Designing an antibody Fv against an IS110 family transposase

The target, from Flaviaesturariibacter amylovorans, was this sequence, possibly one domain of the protein: MQHVLKQACGIDVSKDELVVTLGRLTDTLKVELYARKTFPNTGTGFTALQHFVARHTLADLPTRHVMEATGCYHEELAFFLHDRGAEVSVVLPNRMSAYLRTL

The starting Fv was: VH: QVQLQQPGAELVKPGASVKLSCKASGYTFKYIGMNWVKQRPGQGLEWIGNIDFYDGDTNYNEKFKRKATLTVDTSSSTAYMQLSSLTSDDSAVYYCVRLRYINPDDDYWGQGTLVTVSA VL: DIVMTQAAPSVSVTPGESVSISCRSSKSLSFGGLNSNFYWFLQRPGQSPQLLIYRDDNRKSGVPDRFSGSGSGTAFTLRISRVEAEDVGVYYCLQVFDEILTFGAGTKLELK

Backbone model:
């Protein structure tokens, strides 16, 4: 039985869309990406994203949310998540994929 | 431990509707999705759709959008699937399935309900 | 949309020997080159399907190590070594994308 050590949510932000990819790290030191879904970059989309992440992650572990700085398009989402107590990291462009691969 | 309890069988007449239940126990239901799967005798598995226990949000296989209606009752931890306008093609075993993609060791299949549509 | 194809409707194997069961996806669904959200199930006669392999090559707890999964992109294989009578049944592949489940048609394993 594998035990989950870390879980993370990578968010690819564009003007109109949020593409979410969920990843886990287990005690075998194996990183896996296991879910993906697209949401509108709107308040309704933020709520739907939050439910999707909660449904597909473990409640007893923190979930790190990682997104790229993409001009201004990521700012509303980052604020929304931070206001709700989520761990949010905004990284340089093209660094989110590297983070998810190496948790 | 998660357990998914389904009735063993339902006998129904053509043209009627049936509401199948799937009671989940042994787990907190705040963030659970339930899938429904059809299997006709001697045939393969077909996904019907899923439903979120928290907000009732659904995704349907297009083939079943006008056949199946998925609902939940959070107070009884029970997912429901109503099948309408039954025909002989609806005679099958219907499974409820909890898939937990972050940790599939926790996945569970119900034992299935055999629906028989007979005049 | 995604189609999962198990080209062989059945395979026959002599007990104690090995067999491979193939599944092909019409579309590549690997996540960033790491893995696919891909599963193998066994349905023994009269039983519900049970999980064997998830995300290509992870065995579910309690599944013997003579079961192994491999593949990536659009082509996936379940290998069963030292086949036993209890392995008889129908093997289904499954791929999950955007919460949509797509099953293969199944491959029946029979003993010679």
């Amino acid at each position: 039985m594998q035990h989950v050590l870390k879980q993370a949510c990578g968010i690819d932000v564009s003007k109109d869309e949020l593409v979410v990819t969920l990843g886990r790290l287990t005690d075998t030191l194996k990183v896996e990406l296991y879910a993906r879904k697209t949401f509108p970059n709107t308040g309704t989309g933020f709520t739907a994203l939050q439910h999707f992440v909660a449904r597909h992650t473990l409640a007893d572990l923190p979930t790190r949310h990682v997104m790229e700085a993409t001009g201004c398009y990521h700012e509303e989402l980052a604020f929304f998540l931070h206001d709700r107590g989520a761990e949010v990291s905004v990284v340089l462009p093209n660094r989110m994929s590297a983070y998810l691969r190496t948790l | 431990q998660v357990q998914l309890q389904q009735p063993g069988a339902e006998l129904v007449k053509p043209g009627a509707s049936v509401k199948l239940s799937c009671k989940a126990s042994g787990y907190t239901f705040k963030y659970i999705g339930m899938n429904w799967v059809k299997q006709r005798p001697g045939q393969g598995l077909e996904w019907i759709g899923n439903i979120d226990f928290y907000d009732g949000d659904t995704n349907y296989n297009e083939k079943f959008k006008r056949k199946a209606t998925l609902t939940v009752d959070t107070s009884s931890s029970t997912a429901y699937m109503q099948l309408s306008s039954l025909t002989s093609d609806d005679s099958a075993v219907y499974y409820c399935v909890r898939l937990r993609y972050i940790n599939p060791d926790d996945d569970y299949w119900g034992q299935g309900t055999l629906v028989t549509v007979s005049a | 949309d995604i189609v999962m194809t198990q080209a062989a409707p059945s395979v026959s194997v002599t007990p104690g020997e090995s067999v491979s069961i193939s599944c092909r996806s019409s579309k590549s669904l690997s996540f960033g080159g790491l893995n696919s959200n891909f599963y193998w199930f066994l349905q023994r006669p009269g039983q519900s399907p049970q999980l064997l392999i998830y995300r290509d090559d992870n065995r579910k707890s309690g599944v013997p190590d003579r079961f192994s999964g491999s593949g990536s992109g659009t082509a996936f294989t379940l290998r069963i070594s030292r086949v036993e009578a209890e392995d008889v049944g129908v093997y289904y592949c499954l791929q999950v994308f955007d919460e949509i489940l797509t099953f293969g048609a199944g491959t029946k394993l029979e003993l010679k």

Numbering ran sequentially along each chain. The heavy chain met the target's helical H51, A54, R55 and H56, and reached into a patch around R24, Y34 and L58. The light chain lay mainly along the target's K30–K37 strand. Every structure was modelled, so each binding effect should be taken as a prediction.

Candidate 1 combined heavy-chain P104R with light-chain R55Y. Of the two, the starting design and this variant, the better predicted binder was the start, by far. Light-chain R55 had formed a salt bridge with target E32, and heavy-chain P104 had grazed target R24. The variant had no reliable pose; a new positive charge near R24, or a loop loosened without proline, may have contributed.

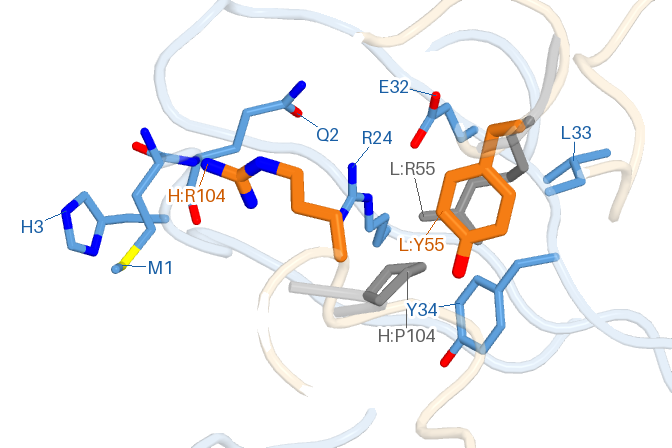
Light-chain R55Y and heavy-chain P104R are overlaid on the earlier pose near target R24, E32 and Y34, with old side chains gray, new ones orange and target residues blue. Only one of the repeated predictions is pictured each time, with dashes for its possible hydrogen bonds; the description keeps to bonds found in a majority of the models.

Candidate 2 paired heavy-chain Y101F with light-chain E99K. What they produced was far weaker predicted binding, with no trustworthy pose. Heavy-chain Y101 had rested on target H56. Light-chain E99 had formed salt bridges with target K37 and R55 and a hydrogen bond with H56, so lysine plausibly turned attraction into repulsion.

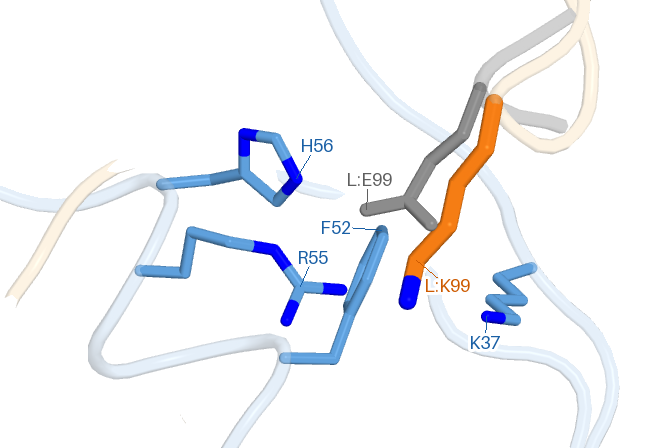
Light-chain E99K is overlaid on the earlier pose beside target K37, R55 and H56.

Candidate 3, light-chain F31V and R55V, yielded a binder expected to grip about as firmly as the incumbent, still the starting design. Light-chain F31 had covered target L33 through R36, whereas valine reached only L33. The other valine touched target E32 without a salt bridge, but removed a positive charge near target R24. That relief, and a new hydrogen bond from heavy-chain R100 to target T57's backbone, may have offset the losses.

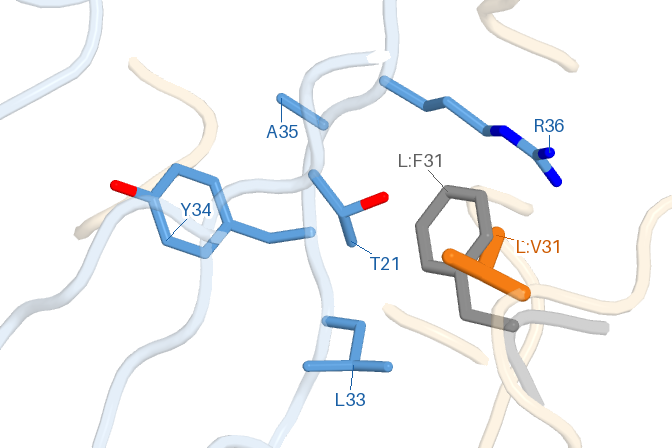
Light-chain F31V is shown beside target L33, Y34, A35 and R36.

Candidate 4 carried heavy-chain R100F and light-chain N35R. The incumbent was much the better modelled binder. Heavy-chain R100 had only brushed target T57 and L58, while light-chain N35 had hydrogen-bonded to target L33's backbone. Arginine may have been too long for that spot, but no dependable pose emerged to show it.

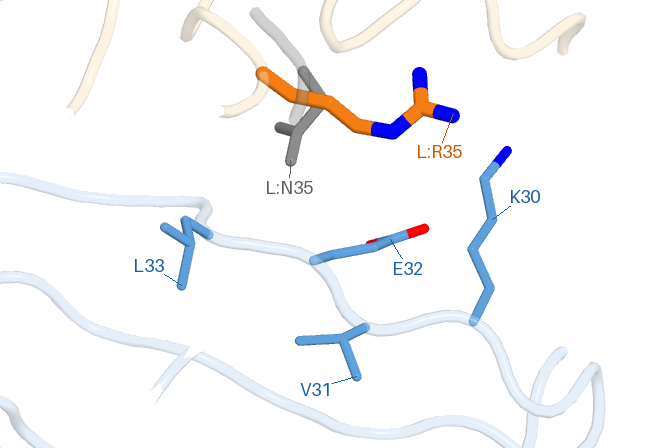
Light-chain N35R is shown near target K30 through L33.

Candidate 5 joined light-chain F31V and E99W. The computed result was far weaker binding, and the pose was uncertain. Since candidate 3 had tolerated F31V, suspicion fell on tryptophan, which was bulky and could not replace the salt bridges to target K37 and R55.

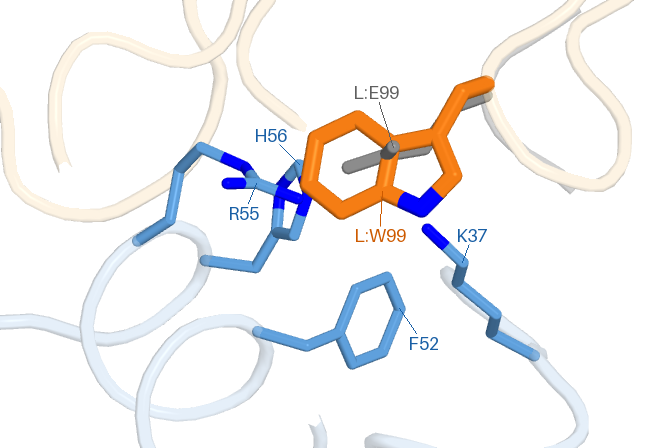
Light-chain E99W is overlaid on the earlier pose beside target K37, F52 and R55.

Candidate 6, light-chain N58Y and S61M, gave a binder predicted to hold far less firmly than the incumbent. Light-chain N58 had hydrogen-bonded to target Q2, K30 and E32, and light-chain S61 to target M1's backbone. Larger, greasier side chains perhaps suited this polar edge poorly, though no convincing pose was found.

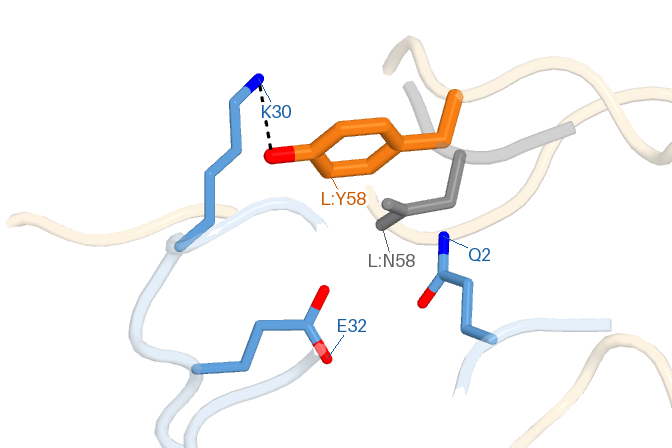
Light-chain N58Y is shown near target Q2, K30 and E32.

Candidate 7 brought together light-chain F31W and E99S. Between it and the incumbent, the prediction heavily favored the incumbent. Tryptophan enlarged a ring already lying against the target strand, and serine removed the charge facing target K37 and R55. Without a settled pose, the two effects could not be separated.

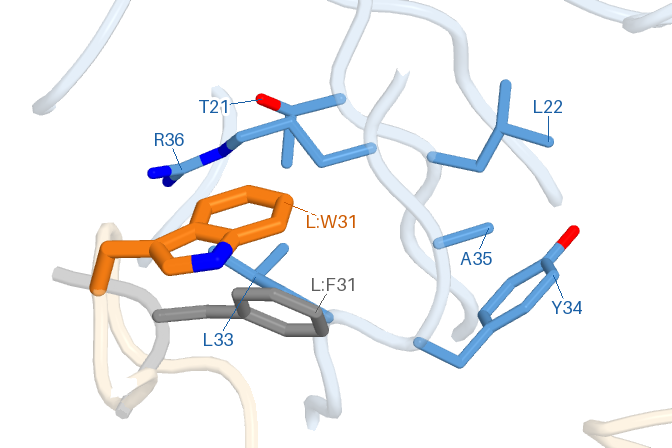
Light-chain F31W is overlaid on the earlier pose along target L33 through R36.

Candidate 8 paired heavy-chain Y54F with light-chain E99Y. These produced much weaker modelled binding and no reliable pose. Phenylalanine retained the ring that had touched target H51, making the lost light-chain acid the likelier cause. Positive, aromatic and small polar replacements for E99 had all fared badly, although each came with another substitution.

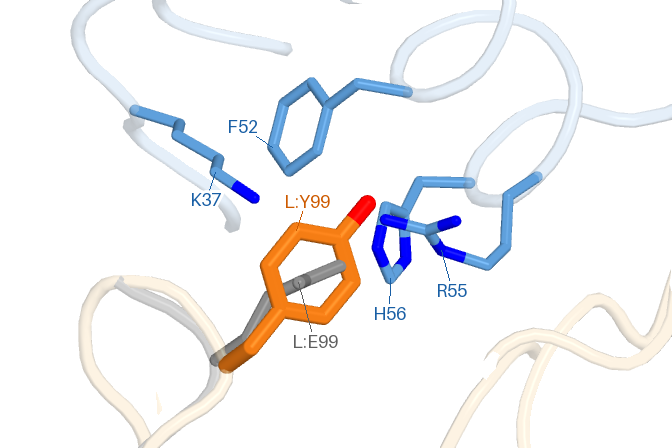
Light-chain E99Y is overlaid on the earlier pose beside target K37, R55 and H56.

Candidate 9, heavy-chain Y31D with light-chain R55N, was expected to grip less firmly than the incumbent. Heavy-chain Y31 had leaned on target A54 and R55; aspartate scarcely reached R55 despite its opposite charge. Asparagine gave up the salt bridge to target E32, and neighboring light-chain contacts with the strand thinned. Candidate 3 had tolerated losing that bridge, so lost packing may have mattered more.

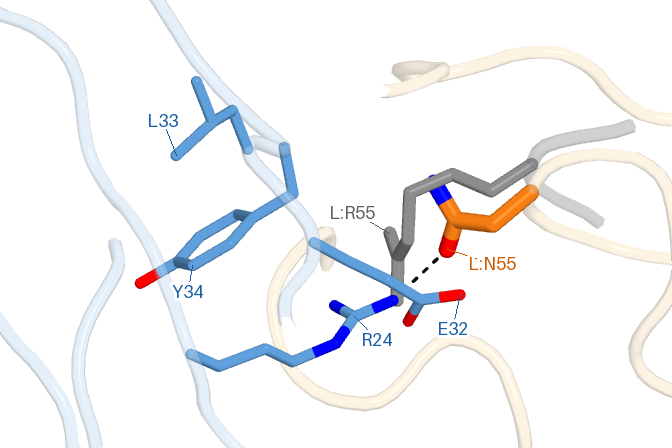
Light-chain R55N is shown near target R24, E32 and Y34.

Candidate 10 combined heavy-chain G33L with light-chain L34M. Of the two designs, the better predicted binder was the variant, which became the incumbent. Glycine had made no steady contact, whereas leucine packed against target R55, whose long side chain offers nonpolar surface. Methionine kept the existing contacts with target L33 and R101. The added packing was a plausible explanation, but neither substitution was tested alone, and other contacts shifted too.

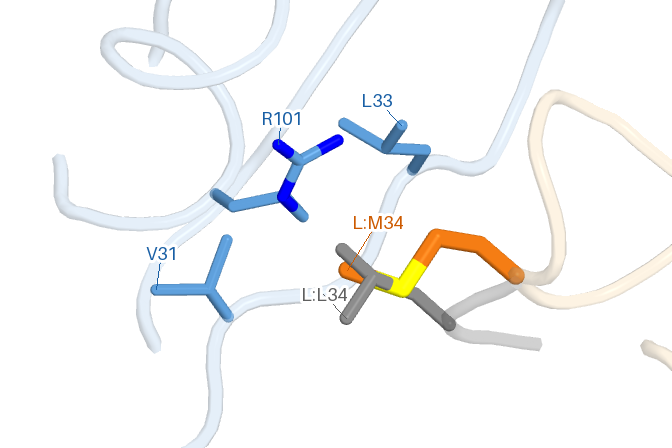
Light-chain L34M is shown beside target V31, L33 and R101.

Candidate 11 added heavy-chain D52L and light-chain N58L to the new incumbent. The outcome was weaker computed binding. Heavy-chain D52 had made a hydrogen bond to target H51 and a salt bridge to target R55; leucine merely packed against H51, apparently leaving the R55 interaction unreplaced. Light-chain position 58 made only glancing contact before and after.

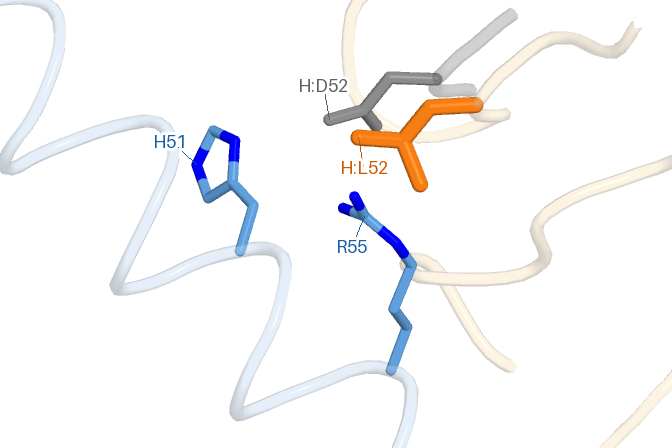
Heavy-chain D52L is shown beside target H51 and R55.

Candidate 12, heavy-chain F29L and Y54T, yielded a binder predicted to hold about as firmly as the incumbent, which stayed. The leucine lost only a faint contact with target A54. Threonine still packed against target H51, suggesting that this contact did not require a ring.

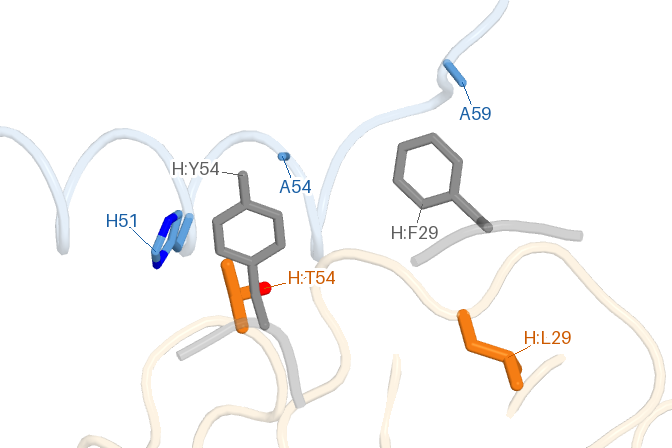
Heavy-chain Y54T and F29L are shown near target H51 and A54.

Candidate 13 carried heavy-chain L99M and I102L. Neither it nor the incumbent was clearly the better modelled binder, so the incumbent remained. Position 99 still just skimmed target H56. Leucine at 102 lost target V4, Q7 and H56 but kept the backbone hydrogen bond to R24 and the packing on R24, Y34, T57 and L58, which seemed sufficient.

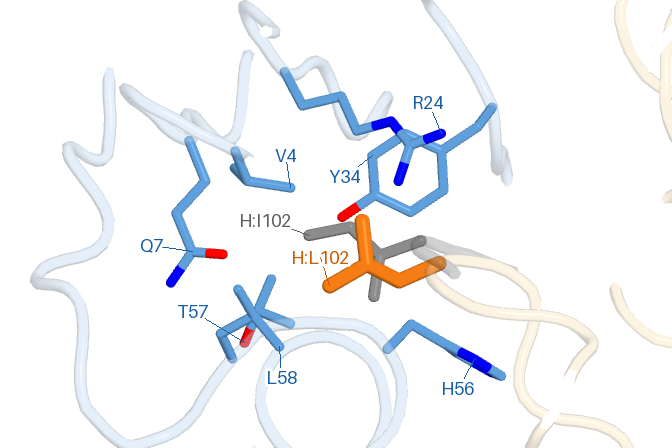
Heavy-chain I102L is shown among target V4, Q7, R24, Y34 and L58.

Candidate 14 paired heavy-chain M34I with D52F. They produced tighter predicted binding, and the variant became the incumbent. Phenylalanine surrendered aspartate's hydrogen bond and salt bridge but packed against both target H51 and R55, where candidate 11's leucine had engaged only H51. An aromatic face can lie favorably against histidine and arginine, which may explain the difference. Heavy-chain position 34 made no steady target contact either way, though an indirect effect remained possible.

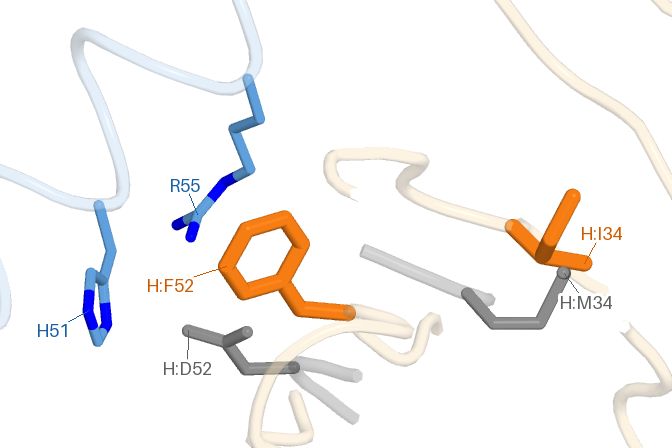
Heavy-chain D52F and M34I are shown with target H51 and R55.

Candidate 15, light-chain S61G and D98L, gave a binder expected to grip far less firmly than the incumbent, with no dependable pose. Light-chain S61 had hardly touched target M1. Light-chain D98 had held target R36 through a salt bridge and a backbone hydrogen bond while packing against K37, so removing its charge was the likelier cause.

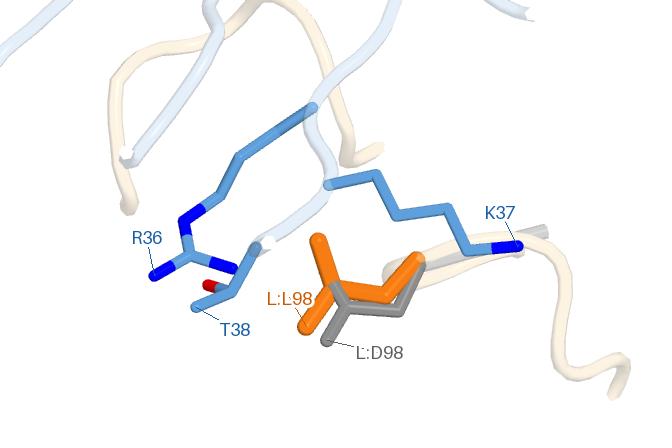
Light-chain D98L is overlaid on the earlier pose beside target R36, K37 and T38.

The best design overall was candidate 14, carrying heavy-chain G33L, M34I and D52F and light-chain L34M. It was predicted to bind better than the start, with a moderately confident interface: VH: QVQLQQPGAELVKPGASVKLSCKASGYTFKYILINWVKQRPGQGLEWIGNIFFYDGDTNYNEKFKRKATLTVDTSSSTAYMQLSSLTSDDSAVYYCVRLRYINPDDDYWGQGTLVTVSA VL: DIVMTQAAPSVSVTPGESVSISCRSSKSLSFGGMNSNFYWFLQRPGQSPQLLIYRDDNRKSGVPDRFSGSGSGTAFTLRISRVEAEDVGVYYCLQVFDEILTFGAGTKLELK

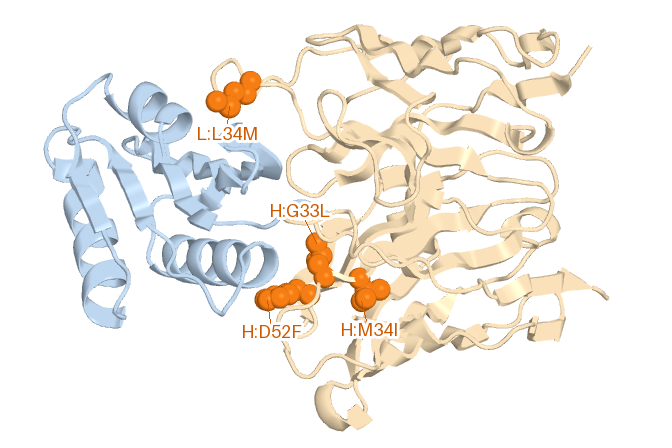
The whole final complex is shown with the target pale blue, the binder pale orange and side chains differing from the start as orange spheres.

Because substitutions came in pairs, the lessons were inferences. The predictions favored acids at light-chain 98 and 99, facing target R36, K37 and R55. Around target H51 and R55 they favored broad packing, with heavy-chain Y31, L33 and F52. Heavy-chain 102 suited a branched hydrophobic residue against target R24, Y34 and L58. Light-chain F31 and M34 covered the target strand, although light-chain 31 and 55 tolerated valine together, and heavy-chain 54 accepted threonine.

The predictions argued against removing either light-chain acid, putting bulky residues at light-chain 35, 58 and 61, introducing arginine at heavy-chain 104, or giving up a heavy-chain contact with target R55 without replacing it.